# Nanobody substitutions against a Donghicola DUF6455 protein

The target is a DUF6455 domain-containing protein from Donghicola.

Target sequence: MSVSERYDHHAKLVANMADTLGVDLLERMQRGELDGEDLRQMVHKCTGCTSPCDCANWLDANAQGSEVAPSYCRNADTFEQMKG

Starting nanobody, numbered sequentially along its chain: QVQLVESGGGLVQAGGSLRLSCAVSGRLSFLYLLGWFRQAPGKEREFVATILWVGRRTLYADSVKGRFTISRDTAKNMVFLQMNSLKIEDTALYYCAVLDVSSRGERLEAEAYSYWGQGTQVTVSS

The two are predicted to dock like this:
């Protein structure tokens, strides 16, 4: 998997996690509360995750939504700040 | 470089429907937004709808909300705009555009979009 393919994969995980947690990344960007650098950093943090298969399985199992991210999610605190 | 080609425009009666397509050539980044804008004669280009390339989240202008639906097919590198319940005031040249959000820190407006298509004309008659 190339570097750009790895980043694209984790960007999909970040976007799907946001959706599952009820965080609207696009709306926050429109309001100026999240910029492109913020999104890039979230994706970068996600590429450092040691549990990407567990993350993908968790997202499939929780497609209807969840109040909290799995404990291993490197962006869990960031998502909590966006919800609060 | 990203190139955009719109299609699907035409003449349609008020109340009718039309589906616009945008074929995107080049590599799309996870930091891209794809959007539709429109411009009527003598007016400034206005936002219609946008979609985050890697997600399912969409935004719509209030004037089209509930009538228009933006979607994408990532396997085919295409973006679509389904337009229902068309009104005469929807008459405009419709553009597909791409924004690379990595270079922006604020609002998602037309001035921020880096790549534009040539446009496809939609004309709604009474």
């Amino acid at each position: 998997m190339s570097v750009s393919e790895r980043y694209d994969h984790h960007a999909k995980l970040v976007a799907n996690m946001a959706d599952t947690l009820g965080v609207d990344l696009l709306e926050r960007m429109q309001r100026g509360e999240l910029d492109g650098e913020d999104l890039r950093q979230m994706v970068h943090k996600c590429t450092g995750c040691t549990s990407p298969c567990d993350c993908a399985n968790w997202l499939d199992a929780n497609a209807q939504g969840s109040e909290v991210a799995p404990s291993y999610c490197r962006n869990a605190d960031t998502f909590e700040q966006m919800k609060g | 470089q990203v190139q955009l080609v719109e299609s699907g425009g035409g003449l349609v009666q008020a109340g009718g429907s039309l589906r616009l397509s945008c074929a995107v050539s080049g590599r799309l980044s996870f930091l891209y937004l794809l959007g539709w804008f429109r411009q009527a004669p003598g007016k400034e280009r206005e936002f219609v709808a946008t979609i985050l390339w890697v997600g399912r989240r969409t935004l719509y202008a209030d004037s089209v909300k509930g009538r228009f639906t933006i979607s994408r097919d990532t396997a085919k590198n295409m973006v679509f705009l389904q337009m229902n319940s068309l009104k005469i005031e929807d008459t405009a040249l419709y553009y597909c555009a791409v924004l690379d959000v990595s270079s922006r820190g604020e609002r998602l407006e037309a001035e921020a979009y880096s790549y534009w298509g040539q446009g496809t004309q939609v004309t709604v008659s009474s």

All structures here are predicted, and every statement about binding is computed from them rather than measured.

## The CDR loops and the target's helices

What does R27K do to the starting design, where Arg27 in CDR1 forms a salt bridge with the target's Asp8?

Predicted affinity is about the same, and the starting design remains the current lead. Lys27 keeps the positive charge but only grazes the target's Ser4 and Asp8, which suggests that the salt bridge contributes little.

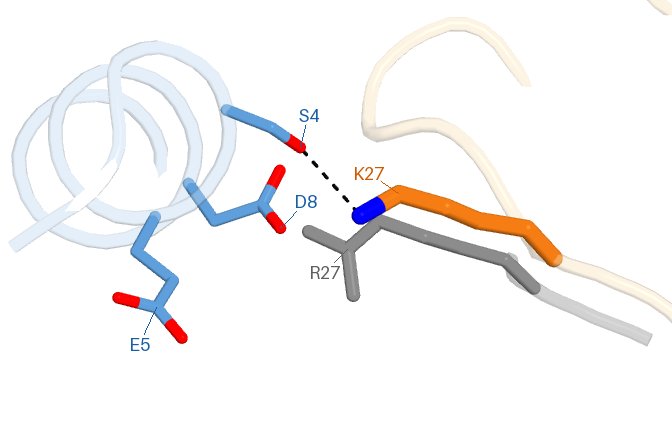
R27K beside the target's Ser4, Glu5 and Asp8, with the old side chain in gray, the new one in orange and target residues in blue. Dashes in these pictures mark polar contacts in a single prediction; the text follows the consensus of the predictions, so the two can differ.

How does G55Y+L108S fare, given that Gly55 in CDR2 just brushes the target's Ala15 and Leu108 in CDR3 rests against its Met29 and Gln30?

This variant is expected to be a weaker binder and is set aside. Its position on the target is too uncertain to read new contacts. Tyrosine could crowd the helix, or serine could remove useful nonpolar surface, but this step cannot separate the two.

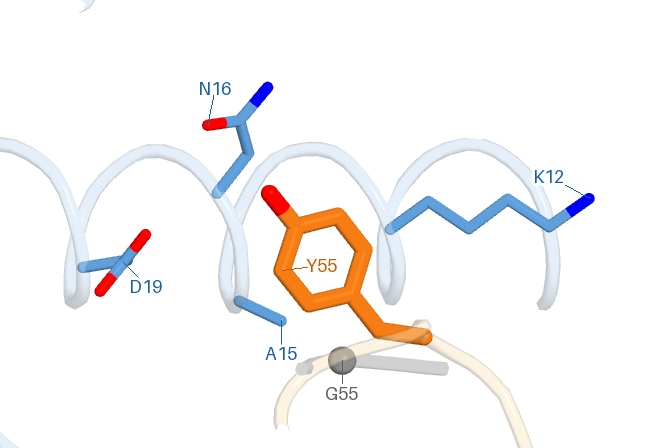
G55Y near the target's Lys12, Ala15, Asn16 and Asp19.

What happens when R27Y replaces the arginine paired with the target's Asp8 by an uncharged aromatic residue?

Predicted affinity hardly moves, so Arg27 stays. Tyr27 makes a hydrogen bond to Asp8, while the binder's Leu108 loses contact with the target's Met29. With lysine and tyrosine both tolerated, position 27 does not appear to need a salt bridge or even a charge.

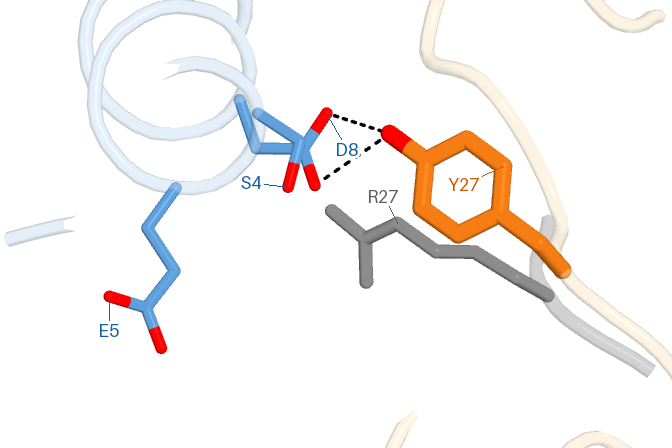
R27Y with the target's Ser4, Glu5 and Asp8.

## Around the target's Leu26 and Met29

Leu33 in CDR1 lies against the target's Leu26, while Leu99 in CDR3 has no consistent target contact. What comes of L33A+L99R?

Predicted affinity decreases sharply, and the pair is dropped. No reliable binding arrangement emerges. Alanine may leave a gap beside Leu26, and a charged arginine at the base of CDR3 may disturb that loop. Either or both could be responsible.

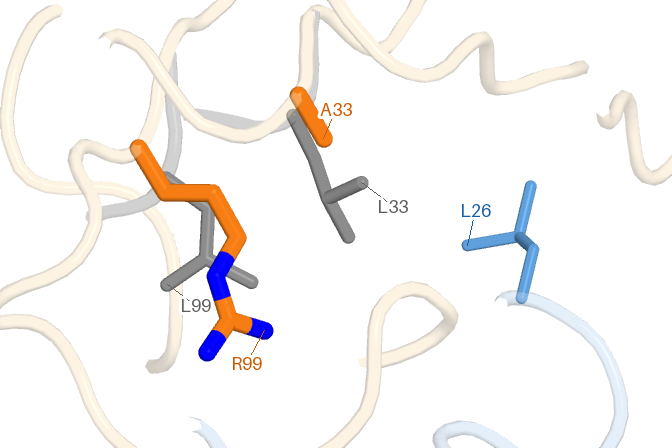
L33A+L99R, laid onto the earlier design's pose, with the target's Leu26.

What about L33F alone, which enlarges the side chain that meets the target's Leu26?

Predicted affinity is lower, and Leu33 is retained. The complex is again too uncertain to show new contacts. Phenylalanine is as hydrophobic as leucine, so the likely problem is shape: a broad, rigid ring may not fit the space that a branched side chain fills.

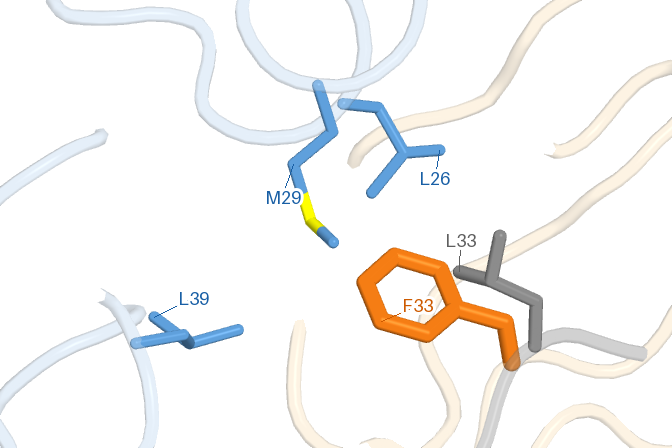
L33F among the target's Leu26, Met29 and Leu39.

What does L108S do by itself to a design whose Leu108 leans on the target's Met29 and Gln30?

The result is expected to be a much weaker binder, and it is not kept. The nanobody has no dependable placement. A small polar serine probably cannot cover the methionine and the carbon portion of the glutamine. This substitution could account for the earlier decline with G55Y+L108S, leaving the effect of Tyr55 alone unknown.

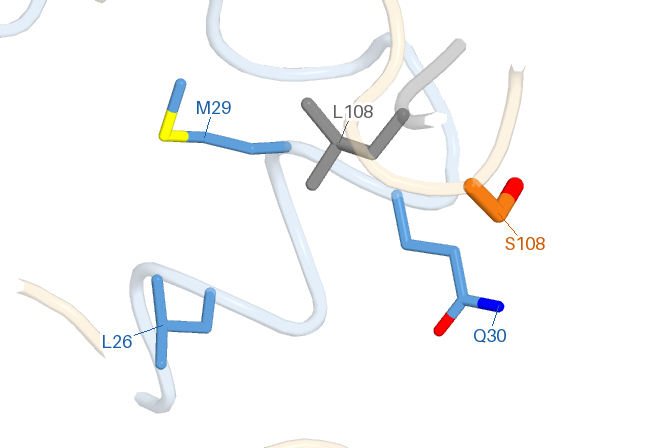
L108S facing the target's Leu26, Met29 and Gln30.

Thr50 in CDR2 also touches the target's Leu26. How does T50N affect the design?

Predicted affinity decreases, so the current lead is unchanged. The model cannot place this variant with confidence. Asparagine trades threonine's methyl group and branched shape for a polar amide, plausibly a poor neighbor for a leucine that offers no side-chain hydrogen bonds.

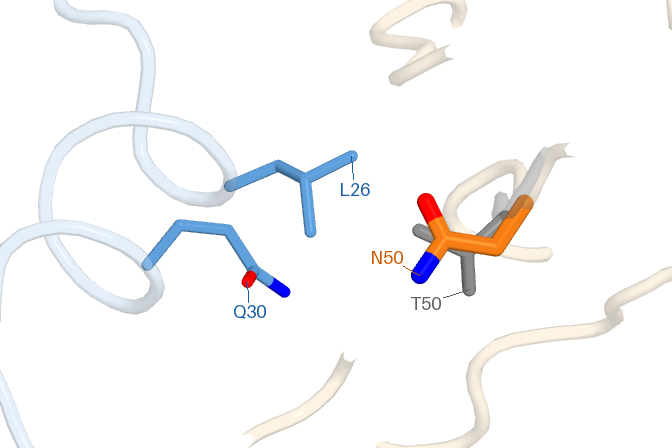
T50N near the target's Leu26 and Gln30.

## Along CDR3

What follows from G105T, at a CDR3 glycine that makes no lasting contact with the target?

There is little change in predicted affinity, and Gly105 stays. Thr105 only skims Asp35 in a target loop. The position seems to have room for a side chain, but so light a touch apparently adds little.

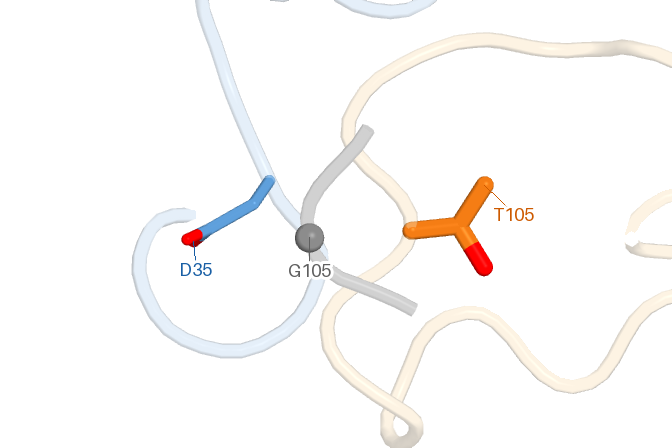
G105T beside the target's Asp35.

Ser102 sits at the very limit of contact with the target's Gly36. What does S102L bring?

Predicted affinity stays about level, and the substitution is not adopted. Leu102 settles against the target's Gly36 and Arg40, and the binder's Arg107 reaches the target's Met29. Meanwhile, the binder's Thr50 eases away from Leu26 and its Leu108 from Met29. These gains and losses may cancel, a reminder to judge a new contact alongside the whole interface.

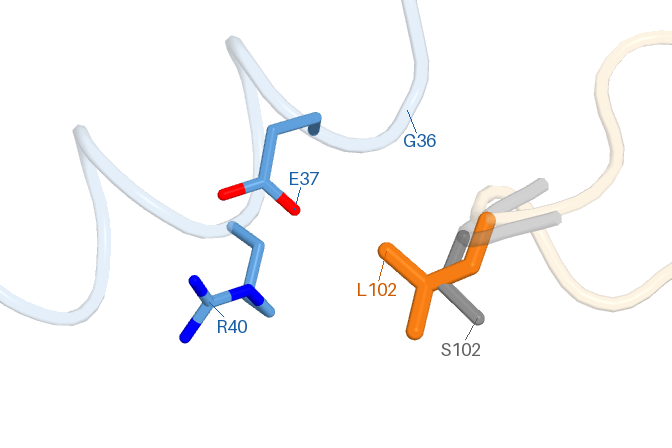
S102L with the target's Gly36, Glu37 and Arg40.

How does R107K+L108Y compare, when Arg107 has no regular target partner and Leu108 covers the target's Met29 and Gln30?

The variant is expected to bind about as well as the current lead, which stays in place. Lys107 finds no regular partner either, and Tyr108 covers the same two residues as leucine. Set beside the serine result, this suggests that position 108 needs a sizeable, largely nonpolar side chain, though tyrosine is seen only together with Lys107.

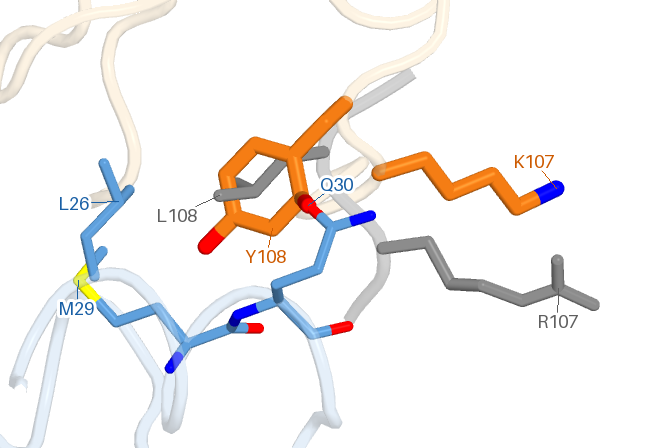
R107K+L108Y by the target's Leu26, Met29 and Gln30.

And S102K, which puts a positive charge where serine lightly meets the target's Gly36?

Predicted affinity is essentially unchanged, so Ser102 remains. Lys102 makes no consistent target contact, although a backbone hydrogen bond appears between the binder's Leu108 and the target's Gln30. Serine, leucine and lysine all give similar results, implying that little depends on the side chain at 102.

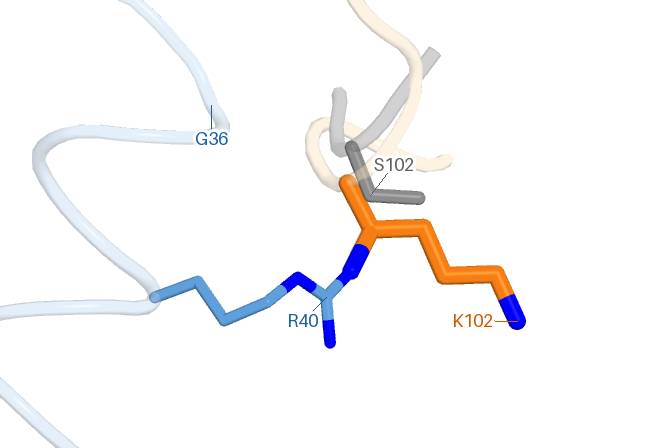
S102K near the target's Gly36 and Arg40.

## CDR2 and CDR3 across the binding face

Leu59 in CDR2 contacts the target's Leu26, Glu27 and Gln30, while Arg107 in CDR3 holds no stable contact. What is the effect of L59I+R107V?

Predicted affinity increases, and this variant becomes the current lead. Ile59 keeps Leu26 and Gln30 but releases Glu27, and Val107 now nestles against Gln30. Elsewhere, the binder's Arg56 meets the target's Asp19, while its Thr50 and Leu108 lose close contact with Leu26 and Met29, respectively. Two compact, branched side chains may fit around Gln30 better, but neither substitution is tested alone, so the credit belongs to the pair.

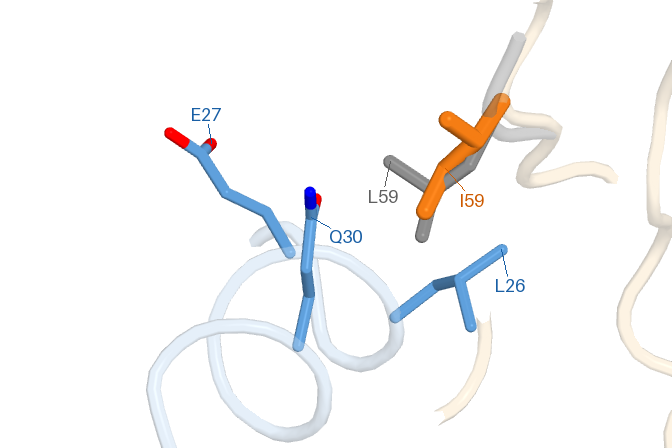
L59I, from the L59I+R107V step, with the target's Leu26, Glu27 and Gln30.

What does T58I+V101W do, where Thr58 in CDR2 grazes the target's Leu26 and Val101 in CDR3 sits against its Met29 and Gly36?

Predicted affinity is far lower than for the current lead, and both substitutions are discarded. No trustworthy complex is available to inspect. Tryptophan may be too large for a spot where valine comes close to the target's helix at a glycine, although Ile58 could also contribute.

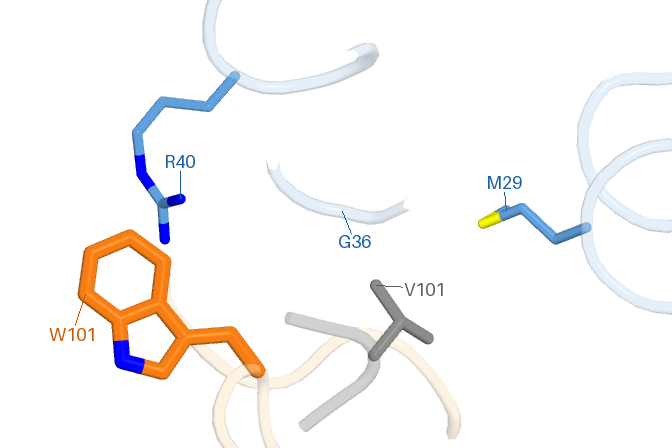
V101W, from T58I+V101W, laid onto the earlier design's pose with the target's Met29, Gly36 and Arg40.

In the current lead, Thr50 makes only glancing contact with the target's Leu26. How does T50V fare?

It is expected to be a stronger binder and takes over as the current lead. Val50 touches Leu26 just as lightly, so the contacts do not explain the gain. Valine keeps threonine's shape while exchanging a hydroxyl for a methyl group. Together with the decline for asparagine, this suggests that the site prefers a nonpolar side chain.

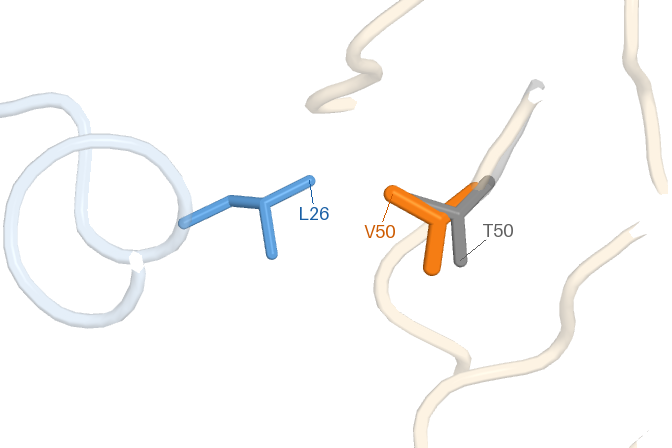
T50V next to the target's Leu26.

What about the reverse exchange, V54T, at a CDR2 valine lying against the target's Ala11, Lys12 and Ala15?

Predicted affinity is higher, and Thr54 joins the current lead. Threonine itself only brushes the target's Lys12, Ala15 and Asn16, but other binder residues engage: Trp53 makes a hydrogen bond to the backbone of Ala11, Phe30 contacts Asp8, and Val50 closes on Leu26. A hydroxyl may suit this more polar stretch of helix and let the neighboring residues seat better. Opposite exchanges thus help at 50 and 54, probably because their surroundings differ.

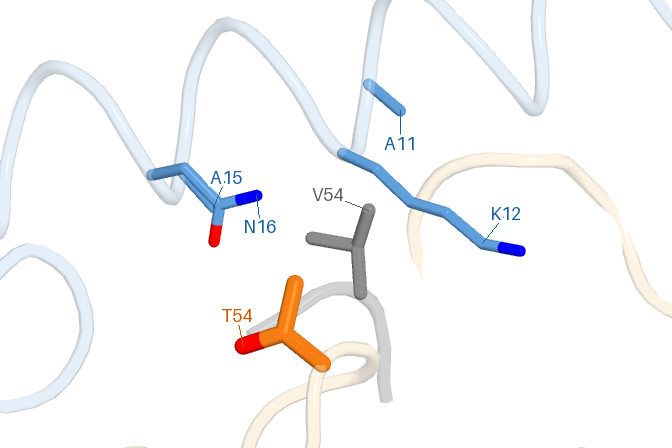
V54T along the target's Ala11, Lys12, Ala15 and Asn16.

What results from A110P, at a CDR3 alanine with no persistent target contact?

Predicted affinity holds about steady, and Ala110 is kept. Pro110 does not engage the target either. Proline restricts the backbone, a constraint that this part of the loop seems to accept without benefit.

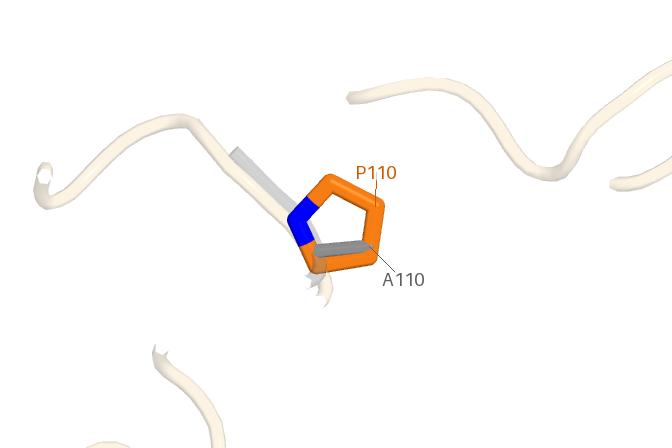
A110P, with no target residue close enough to be drawn.

Arg56 in CDR2 now only skirts the target's Asn16 and Asp19. How does R56N compare?

Predicted affinity is much the same, and the current lead keeps Arg56. Asn56 makes a hydrogen bond to the backbone of the target's Ala15 and rests against Asp19, while the binder's Thr54 moves closer to Ala15. The new bond may merely offset the loss of a positive charge near Asp19, or the cost of shedding water.

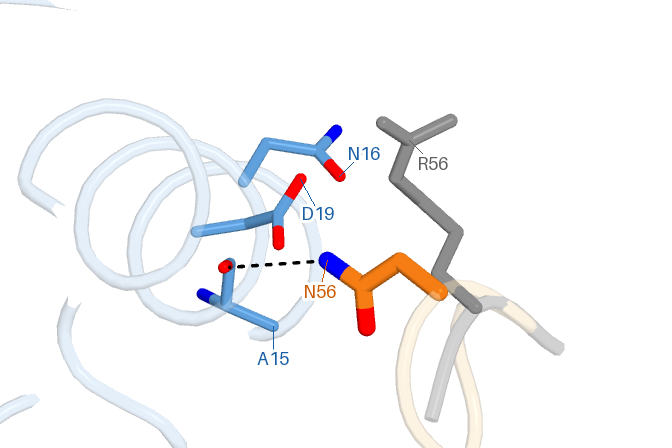
R56N beside the target's Ala15, Asn16 and Asp19.

## The interface as a whole

The best design overall carries T50V+V54T+L59I+R107V. It is expected to be a much stronger binder than the starting nanobody, although its modelled interface is only moderately confident.

Final sequence: QVQLVESGGGLVQAGGSLRLSCAVSGRLSFLYLLGWFRQAPGKEREFVAVILWTGRRTIYADSVKGRFTISRDTAKNMVFLQMNSLKIEDTALYYCAVLDVSSRGEVLEAEAYSYWGQGTQVTVSS

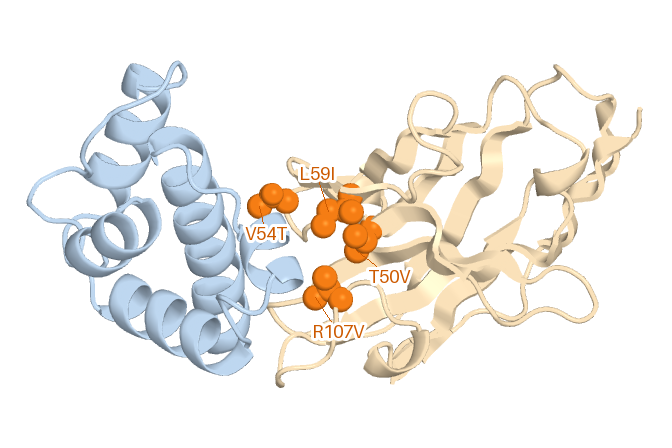
The final complex, with the target in pale blue, the binder in pale orange and the side chains that differ from the start as orange spheres.

What does this target want from a binder?

The predictions favor closely fitted, nonpolar side chains around the target's Leu26, Met29 and Gln30. The binder's Leu33, Val50 and Ile59 meet Leu26, its Val101 and Val107 meet Met29, and its Ile59, Val107 and Leu108 surround Gln30. Position 33 does best with leucine, 50 with valine, and 108 with a large residue such as leucine or possibly tyrosine. Ile59 and Val107 are supported as a pair.

Along the helix bearing the target's Ala11 and Ala15, the predictions favor a small polar threonine at binder position 54, next to the aromatic Trp53. The binder's Phe30 covers the target's Tyr7, Asp8, Ala11 and Val43, its Leu31 meets Leu39 and Arg40, and its Arg57 forms salt bridges with Asp19 and Asp24. These four supporting residues are never substituted, so their importance is inferred from the structure alone. Binder positions 27, 56, 102, 105 and 110 tolerate the alternatives tried, without a predicted gain.

The predictions argue against serine at binder position 108, asparagine at 50 and phenylalanine at 33, as well as the pairs L33A+L99R and T58I+V101W. They favor matching size and polarity at the center of the interface over adding contacts at its edge.